# Design review: a minibinder for a Jannaschia Hint domain-containing protein

The binder covers a patch of the target formed by short helices and neighbouring loops. Aromatic and aliphatic side chains lie there among charged residues and exposed backbone groups. The target is a Hint domain-containing protein from Jannaschia, possibly shown as just one domain, and the binder is a helical minibinder of 83 residues. All structures here are computed models, and all binding outcomes are predictions drawn from them rather than measurements.

Target sequence: MTVMSPGPSSVGIPVMGKLSLRHALPSGSRVLSARGEVLIETLTPDDRVITRDRGMMPVRDVLRLTMPRGAPMVLIPAGAMGRGRPERDVTLPPDQPVVLRDWRARTIFNAREARVAAARLTDGSVIRPVTSSGGTVWCILLDRPSAVYVDGLELVSGALDAMSP

Starting binder: QDSIEEIERELKEVIRLIKDFFPDDLANELIKETKEVLKVMKNKVEFLKLLAKILRQARENGASEESAAIILRWGMKFMLDNQ

This is the structural model for those sequences.
């Protein structure tokens, strides 16, 4: 019998609860961790992930969620973010913040670092809206939102204490 | 407000930079897109100056043609979203 706790658990509860699907990533997403690059579905609270600004940080939880079929998503093809990044095609929730820290952030977003929702990175040709085929997705929770490395992108994580903007 | 003369000068510069960076077919497409956004843009000179800056920065940072086109379109979208 699955025991429900405050917040989401893996079985027997709705996966579309208060925690935002904005940070959810599909099975097969490769996350940079203390063990090197690992599949997101293999992360546990025994793991630490590499973060941009805080070094290695403990994983507080990894939520197993269901993305509804037909949900709006953003496709970022391999290399579309420059310098061979991402390393493979990624599909992100439209409000997943993606970190930019180079001349693009300064020039377009007037910031040394910009956290840009994936939907704002669509260009109408290469990076484009798609729909989810449905299925299992995973959300990494840290103590607070931090940029983790996923398939060569810097993506803002979920957090136990609050949802990010 | 921006003068017609200033807008035309800045647009000419953006068109020159686009033609310099991109092959003819893509350049023509991006110029058309630039003019369409310009029609609805409140701050026309600011918009055109942003696009010129993006093109100069893309060249300075060695962006490929494909990457530069993506980034130029991000600039258009950013300006539309913030008017």
């Amino acid at each position: 019998m699955t025991v429900m706790s405050p917040g989401p658990s893996s079985v027997g509860i709705p996966v579309m609860g208060k925690l935002s699907l904005r940070h959810a990533l599909p099975s097969g997403s490769r996350v940079l961790s203390a063990r090197g690059e690992v599949l997101i579905e293999t992360l546990t609270p025994d793991d630490r992930v590499i973060t941009r600004d805080r070094g290695m940080m403990p994983v507080r939880d990894v939520l197993r969620l269901t993305m509804p079929r037909g949900a709006p998503m953003v496709l970022i093809p391999a290399g579309a973010m420059g310098r061979g990044r991402p390393e493979r095609d990624v599909t992100l929730p439209p409000d997943q913040p993606v970190v930019l820290r180079d001349w693009r952030a300064r020039t377009i977003f007037n910031a040394r670092e910009a956290r840009v929702a994936a939907a704002r990175l669509t260009d109408g040709s290469v990076i484009r809206p798609v729909t989810s085929s449905g299925g299992t997705v995973w959300c990494i929770l840290l103590d607070r939102p931090s940029a983790v490395y996923v398939d060569g992108l810097e993506l803002v994580s979920g957090a136990l204490d609050a949802m990010s903007p | 407000q921006d003068s017609i003369e200033e807008i035309e000068r800045e647009l000419k510069e953006v068109i020159r930079l686009i033609k310099d960076f991109f092959p003819d077919d893509l350049a023509n497409e991006l110029i058309k897109e630039t003019k369409e956004v310009l029609k609805v843009m409140k701050n026309k000179v600011e918009f055109l100056k942003l696009l010129a800056k993006i093109l100069r920065q893309a060249r300075e940072n060695g962006a490929s043609e494909e990457s530069a086109a993506i980034i130029l379109r991000w600039g258009m979208k950013f300006m539309l979203d913030n008017q």

Binder helix 3 lies against the target helix bearing Trp103, Thr107 and Ile108. Binder helix 4 touches that helix too, and reaches Met81 and the stretch from Ala119 to Val126. Every edit is to the binder, and each design is compared with the reference, the best design up to that point. The starting binder is the first reference.

## D81S

Asp81, near the end of binder helix 4, only grazes the target's Arg120. The D81S edit is predicted to decrease affinity sharply, and it is dropped.

The serine design has no reliable bound model. Aspartate may offer Arg120 an electrostatic attraction that serine cannot, though so light a contact hardly explains the size of the loss.

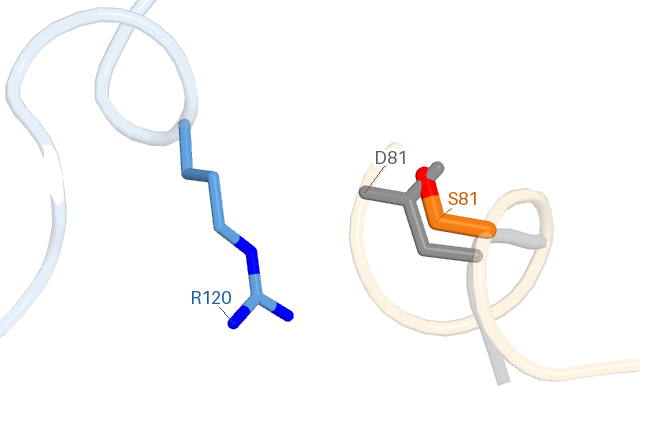
D81S beside target Arg120, with the old side chain gray, the new one orange and target residues blue, as in all close-ups. Here and below, any dashes link polar atoms that lie close in one sampled model; only those that persist from model to model count as bonds in the text.

## K77L

Binder Lys77, in helix 4, hydrogen-bonds to the target's Thr122 and to the backbone of Ala119. Against the reference, K77L is predicted to bind far worse and is not kept.

The complex can no longer be modelled with confidence. Leucine's side chain cannot donate hydrogen bonds, so it probably leaves these polar target groups without a partner.

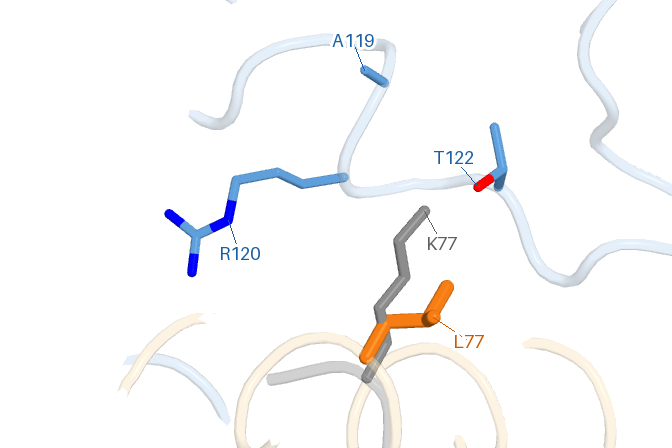
K77L with target Ala119, Arg120 and Thr122.

## Q57V+R73P

Binder Gln57 in helix 3 rests on the target's Trp103, and binder Arg73 in helix 4 lies against the target's Asp123. Following Q57V+R73P, the binder is expected to hold the target much less tightly, so the reference stays.

No dependable binding position emerges. Proline lacks a backbone NH and could distort helix 4, while valine has less reach than glutamine. Either edit might be responsible.

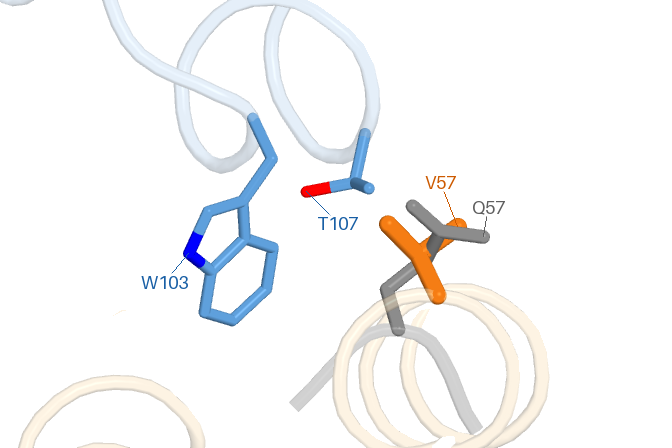
Q57V with target Trp103 and Thr107.

## G75L

Gly75, in binder helix 4, makes marginal contact with the target's Ile108. Computationally, the binder carrying G75L binds very unfavorably compared with the reference, and the edit is discarded.

Its placement on the target is uncertain. Glycine may mark a spot with little room, where leucine would crowd either the target or the binder's own helices.

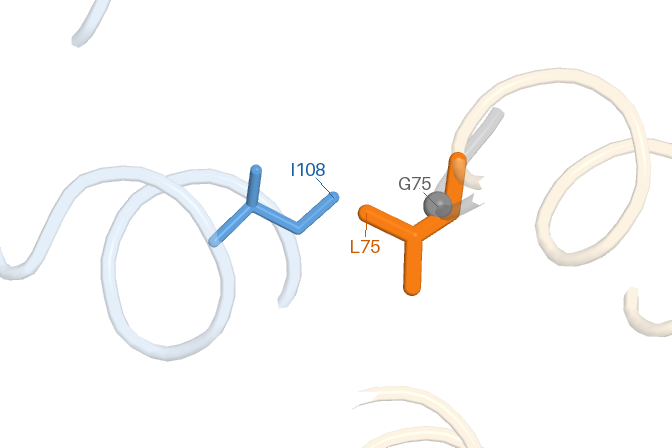
G75L next to target Ile108.

## D2N+E46A

Binder Asp2, in the N-terminal loop, and Glu46, in helix 3, have no consistent contact with the target. The predicted effect of D2N+E46A on binding is strongly detrimental, and neither edit is retained.

The model gives no trustworthy complex, and the contacts do not explain why. Both edits remove negative charge, so an indirect effect on the fold or on overall electrostatics is possible.

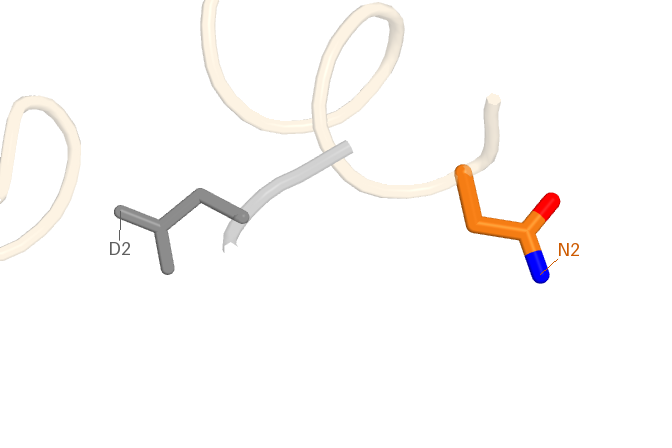
D2N laid onto the earlier design's pose, with no target residue near enough to draw.

## K53H+I54N

In binder helix 3, Lys53 leans on the target's Thr107, and Ile54 touches Thr107 and Ile108. With K53H+I54N in place, the reference is predicted to remain by far the better binder.

This design also lacks a convincing bound arrangement. Asparagine puts a polar amide where isoleucine met a nonpolar surface, a plausible cost, but the histidine's share cannot be separated out.

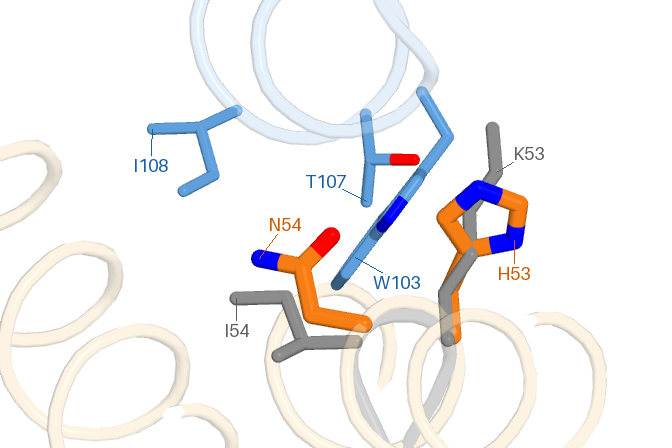
I54N and K53H laid onto the earlier design's pose, with target Trp103, Thr107 and Ile108.

## N61H+E66R

Binder Asn61 in helix 3 touches the target's Trp103, and binder Glu66 in helix 4 touches the target's Val126. Together, N61H+E66R increase predicted affinity, and this design becomes the reference.

His61 and Arg66 keep those same partners. The histidine ring may cover tryptophan better than a small amide does, and the charge reversal may suit a region near the target's Asp123. This comparison alone cannot divide the credit.

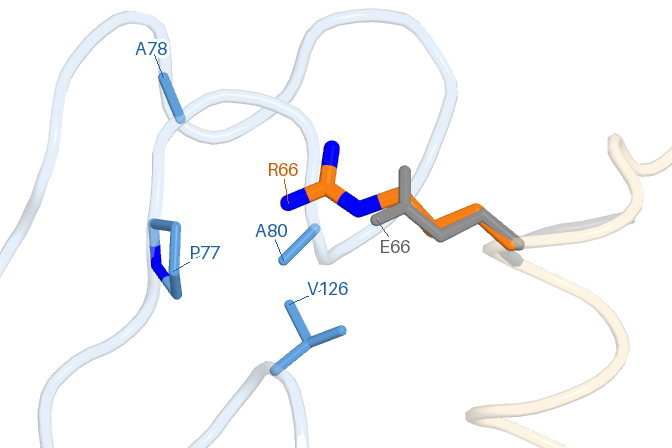
E66R with target Pro77, Ala78, Ala80 and Val126.

## S67E

Ser67, in binder helix 4, brushes Gly82 in a target loop. Against the reference, S67E is predicted to bind about equally well, so serine stays.

Glu67 rests more fully on Gly82. The longer side chain reaches the loop, but the added contact appears to be worth little.

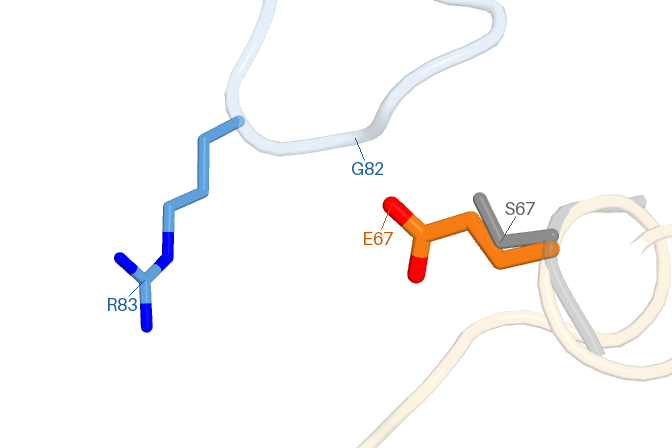
S67E with target Gly82 and Arg83.

## H61N

Binder His61 lies on the target's Trp103, and this edit restores the original asparagine while leaving Arg66 in place. Following H61N, the binder is expected to bind less tightly, so histidine is retained.

Asn61 still touches Trp103, and binder Ile54 picks up contact with the target's Thr107. The reversal isolates a benefit of histidine, probably from its broader aromatic surface against the indole ring. Arg66's own contribution remains unresolved.

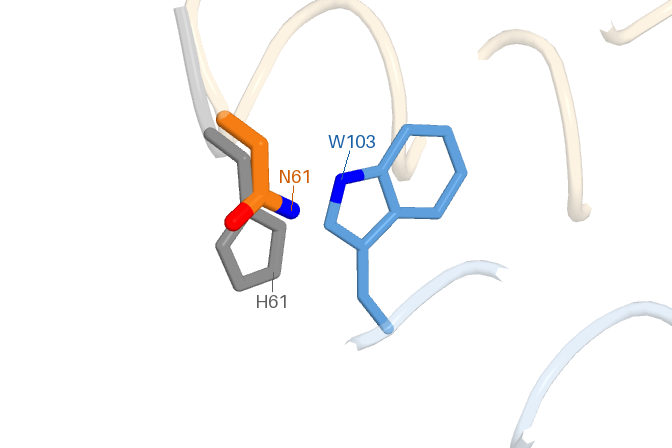
H61N beside target Trp103.

## L50V+I70E

Binder Leu50 in helix 3 contacts the target's Thr107, while binder Ile70 in helix 4 sits against the target's Ala80, Asp123 and Val126. In the computed comparison, L50V+I70E binds far less favorably than the reference and is set aside.

No reliable complex is found. Glutamate would bring a negative charge close to Asp123 and replace a nonpolar contact with Val126. That is a likely cost, although the shorter valine could also contribute.

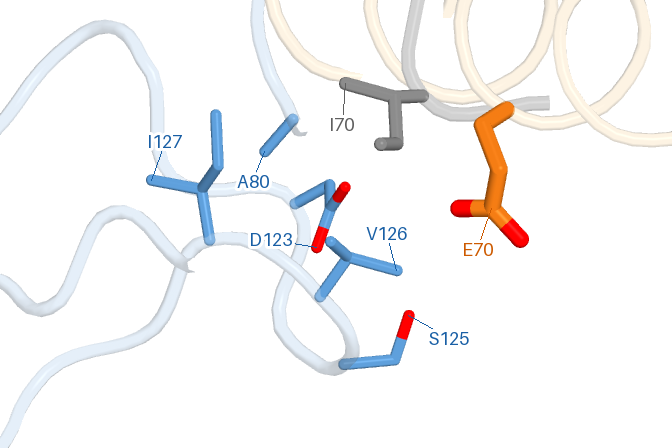
I70E with target Ala80, Asp123, Ser125, Val126 and Ile127.

## W74F

Trp74, in binder helix 4, nestles against the target's Met81, Ile108 and Leu121 and hydrogen-bonds to the Leu121 backbone. The modelled effect of W74F on binding is severely detrimental, so tryptophan stays.

The phenylalanine design cannot be placed confidently. Its ring is smaller and lacks the indole NH, suggesting that the pocket needs tryptophan's bulk, its hydrogen bond, or both.

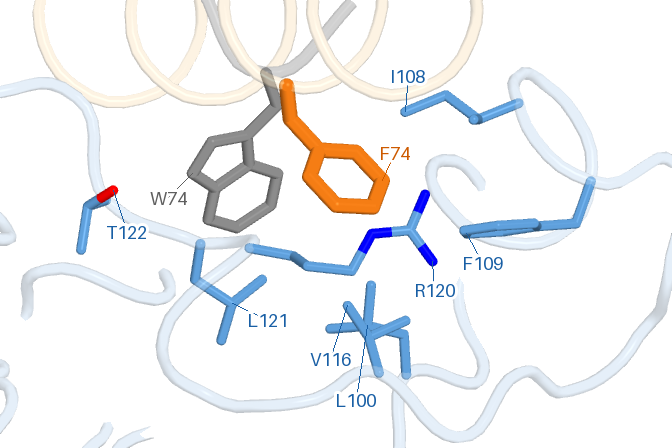
W74F with target Leu100, Ile108, Phe109, Val116, Arg120, Leu121 and Thr122.

## I71A

Ile71, in binder helix 4, presses against the target's Trp103 and Arg104. With I71A, the binder is predicted to outperform the reference by a wide margin, and it takes over as the reference.

Ala71 only skims Trp103 and Ile108. However, binder Trp74 now reaches the target's Leu100 and Arg104, and binder Ile54 gains Trp103. Isoleucine probably acted as a spacer, and trimming it lets its neighbours settle against the target. A residue can make contacts and still obstruct a better fit.

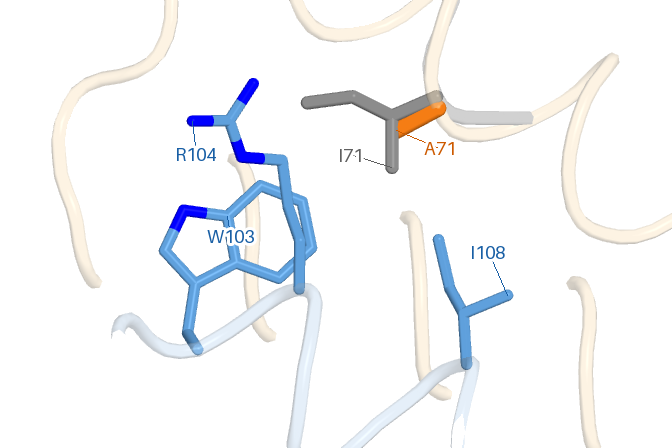
I71A with target Trp103, Arg104 and Ile108.

## S67E+F78V

In binder helix 4, Ser67 lightly touches the target's Gly82, and Phe78 lies on the target's Phe109. The S67E+F78V pair raises predicted affinity, and both edits pass into the new reference.

Glu67 rests on Gly82, Val78 keeps the Phe109 contact, and binder Ala71 now sits more firmly on Trp103. The smaller valine may permit a closer approach. The earlier neutral result for S67E points toward F78V, but it came before I71A, so the attribution is tentative.

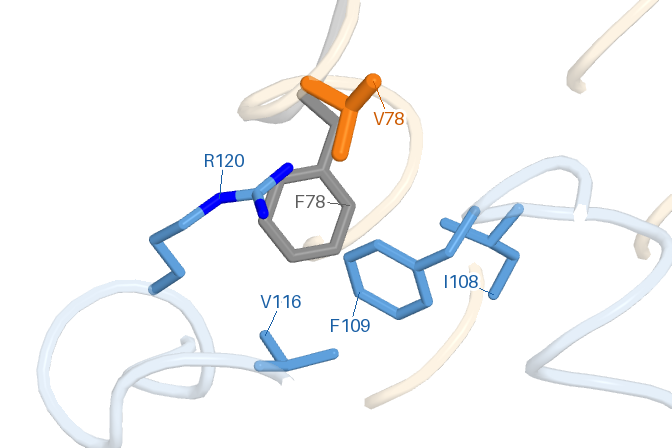
F78V with target Ile108, Phe109, Val116 and Arg120.

## E67I

Binder Glu67 rests on the target's Gly82. Set against the reference, E67I comes out equivalent in predicted binding, and glutamate is kept.

Ile67 spreads across the target's Ala80, Met81 and Gly82 without a clear benefit. Since serine and glutamate were also comparable, this position seems fairly indifferent to size and charge.

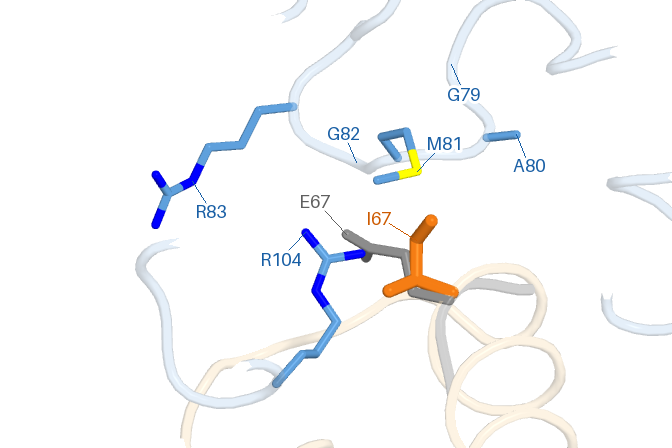
E67I with target Gly79, Ala80, Met81, Gly82, Arg83 and Arg104.

## I70R+K77V

Binder Ile70 contacts the target's Asp123 and Val126. Binder Lys77 lies along the target's Arg120 and hydrogen-bonds to the Ala119 backbone and to both the backbone and side chain of Thr122. Following I70R+K77V, the binder is predicted to bind much less tightly, and the reference stands.

Arg70 forms a salt bridge with Asp123, hydrogen-bonds to the Ala80 backbone, and touches Ala80 and Ile127 in place of Val126. Val77 scarcely reaches Thr122. Elsewhere, binder Ile54 gains Thr107 and binder Glu67 bonds to the target's Arg83 backbone, but binder Arg66 loses Ala80, and Trp74 loses Leu100 and Phe109.

The new polar contacts apparently cannot offset the missing lysine bonds and the looser tryptophan. That reading agrees with K77L, though Arg70 may do harm of its own.

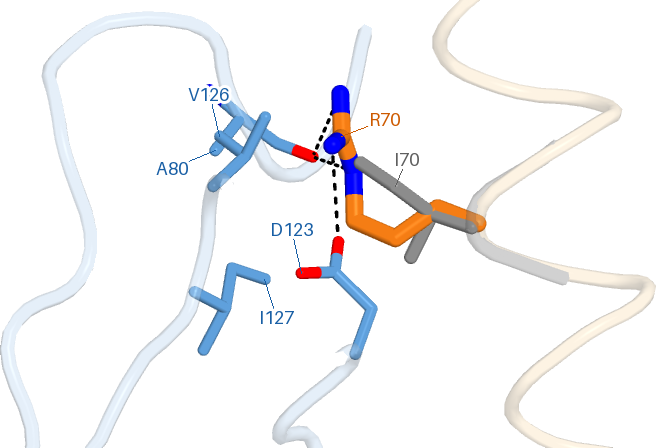
I70R with target Ala80, Asp123, Val126 and Ile127.

## L50M

Leu50, in binder helix 3, lies against the target's Thr107. Computationally, the binder carrying L50M binds comparably to the reference, so leucine remains.

Met50 makes only glancing contact with Thr107. Close packing here seems dispensable, at least when another long nonpolar side chain takes the place.

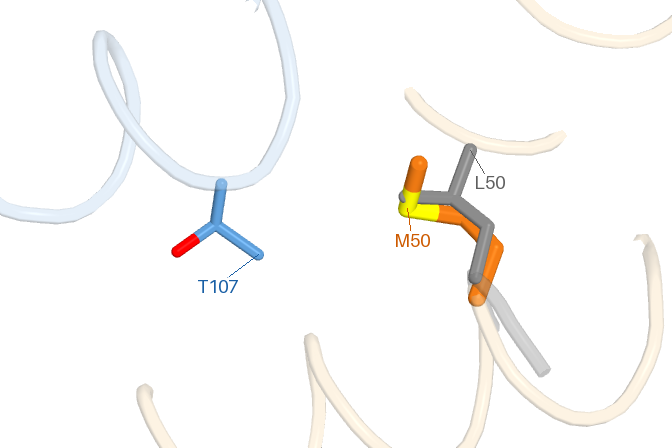
L50M beside target Thr107.

## A71S

Binder Ala71 sits on the target's Trp103. The predicted effect of A71S on binding is neutral, and alanine is kept.

Ser71 lightly touches the target's Trp103, Arg104 and Ile108. Binder Glu67 leaves Gly82 and comes near the like charge of the target's Asp102, with no evident net cost. Together with I71A, this suggests that small size matters more than polarity at position 71.

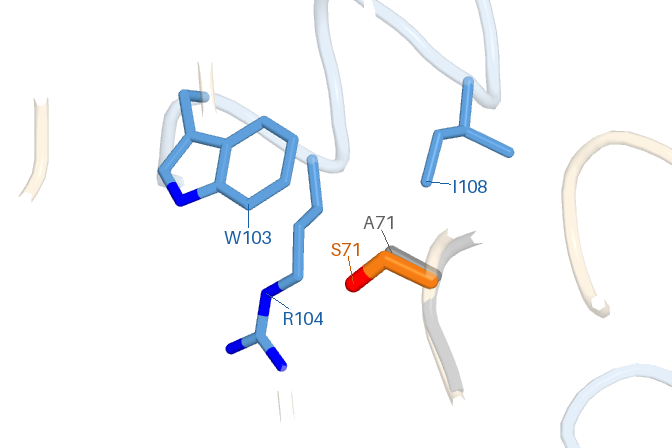
A71S with target Trp103, Arg104 and Ile108.

## N61H+E66R+S67E+I71A+F78V

The best design overall carries these edits. It is predicted to bind far better than the starting binder, and its interface is modelled with confidence.

Final binder: QDSIEEIERELKEVIRLIKDFFPDDLANELIKETKEVLKVMKNKVEFLKLLAKILRQAREHGASEREAAIALRWGMKVMLDNQ

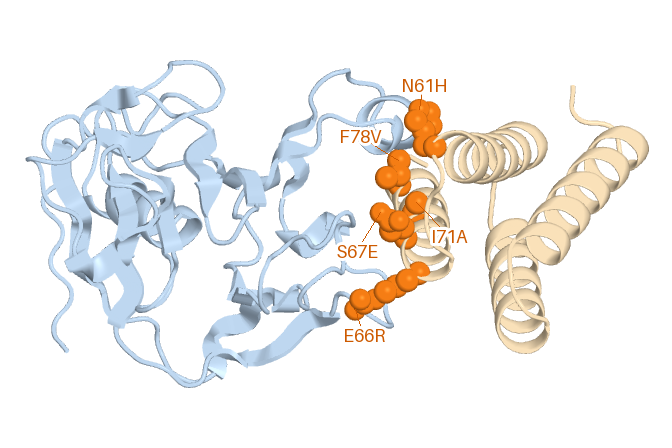
The whole final complex, with the target pale blue, the binder pale orange and side chains that differ from the start as orange spheres.

## What this target wants from a binder

The predictions favor an interface built around binder Trp74 and Lys77. Tryptophan fills the pocket lined by the target's Met81, Leu100, Arg104, Ile108, Phe109 and Leu121, and bonds to the Leu121 backbone. Lysine supplies a long hydrogen-bond donor for Ala119 and Thr122. Phenylalanine at 74 and aliphatic residues at 77 are best avoided.

Around these anchors, the models prefer small binder side chains: alanine or serine at 71, glycine over leucine at 75 and, less certainly, valine at 78. Against the target's Trp103, they favor histidine over asparagine at binder position 61. Binder Ile54 and Ile70 are sensible nonpolar contacts to preserve, though their replacements were tested only in pairs. The same caveat applies to keeping Arg66 and avoiding proline at 73.

Binder position 67 accepts varied chemistry, and position 50 accepts leucine or methionine. Removing the acid at binder position 81, or those at 2 and 46 together, is predicted to be costly despite little or no target contact. Overall, the predictions favor giving the tryptophan and lysine room to seat over adding contacts around them.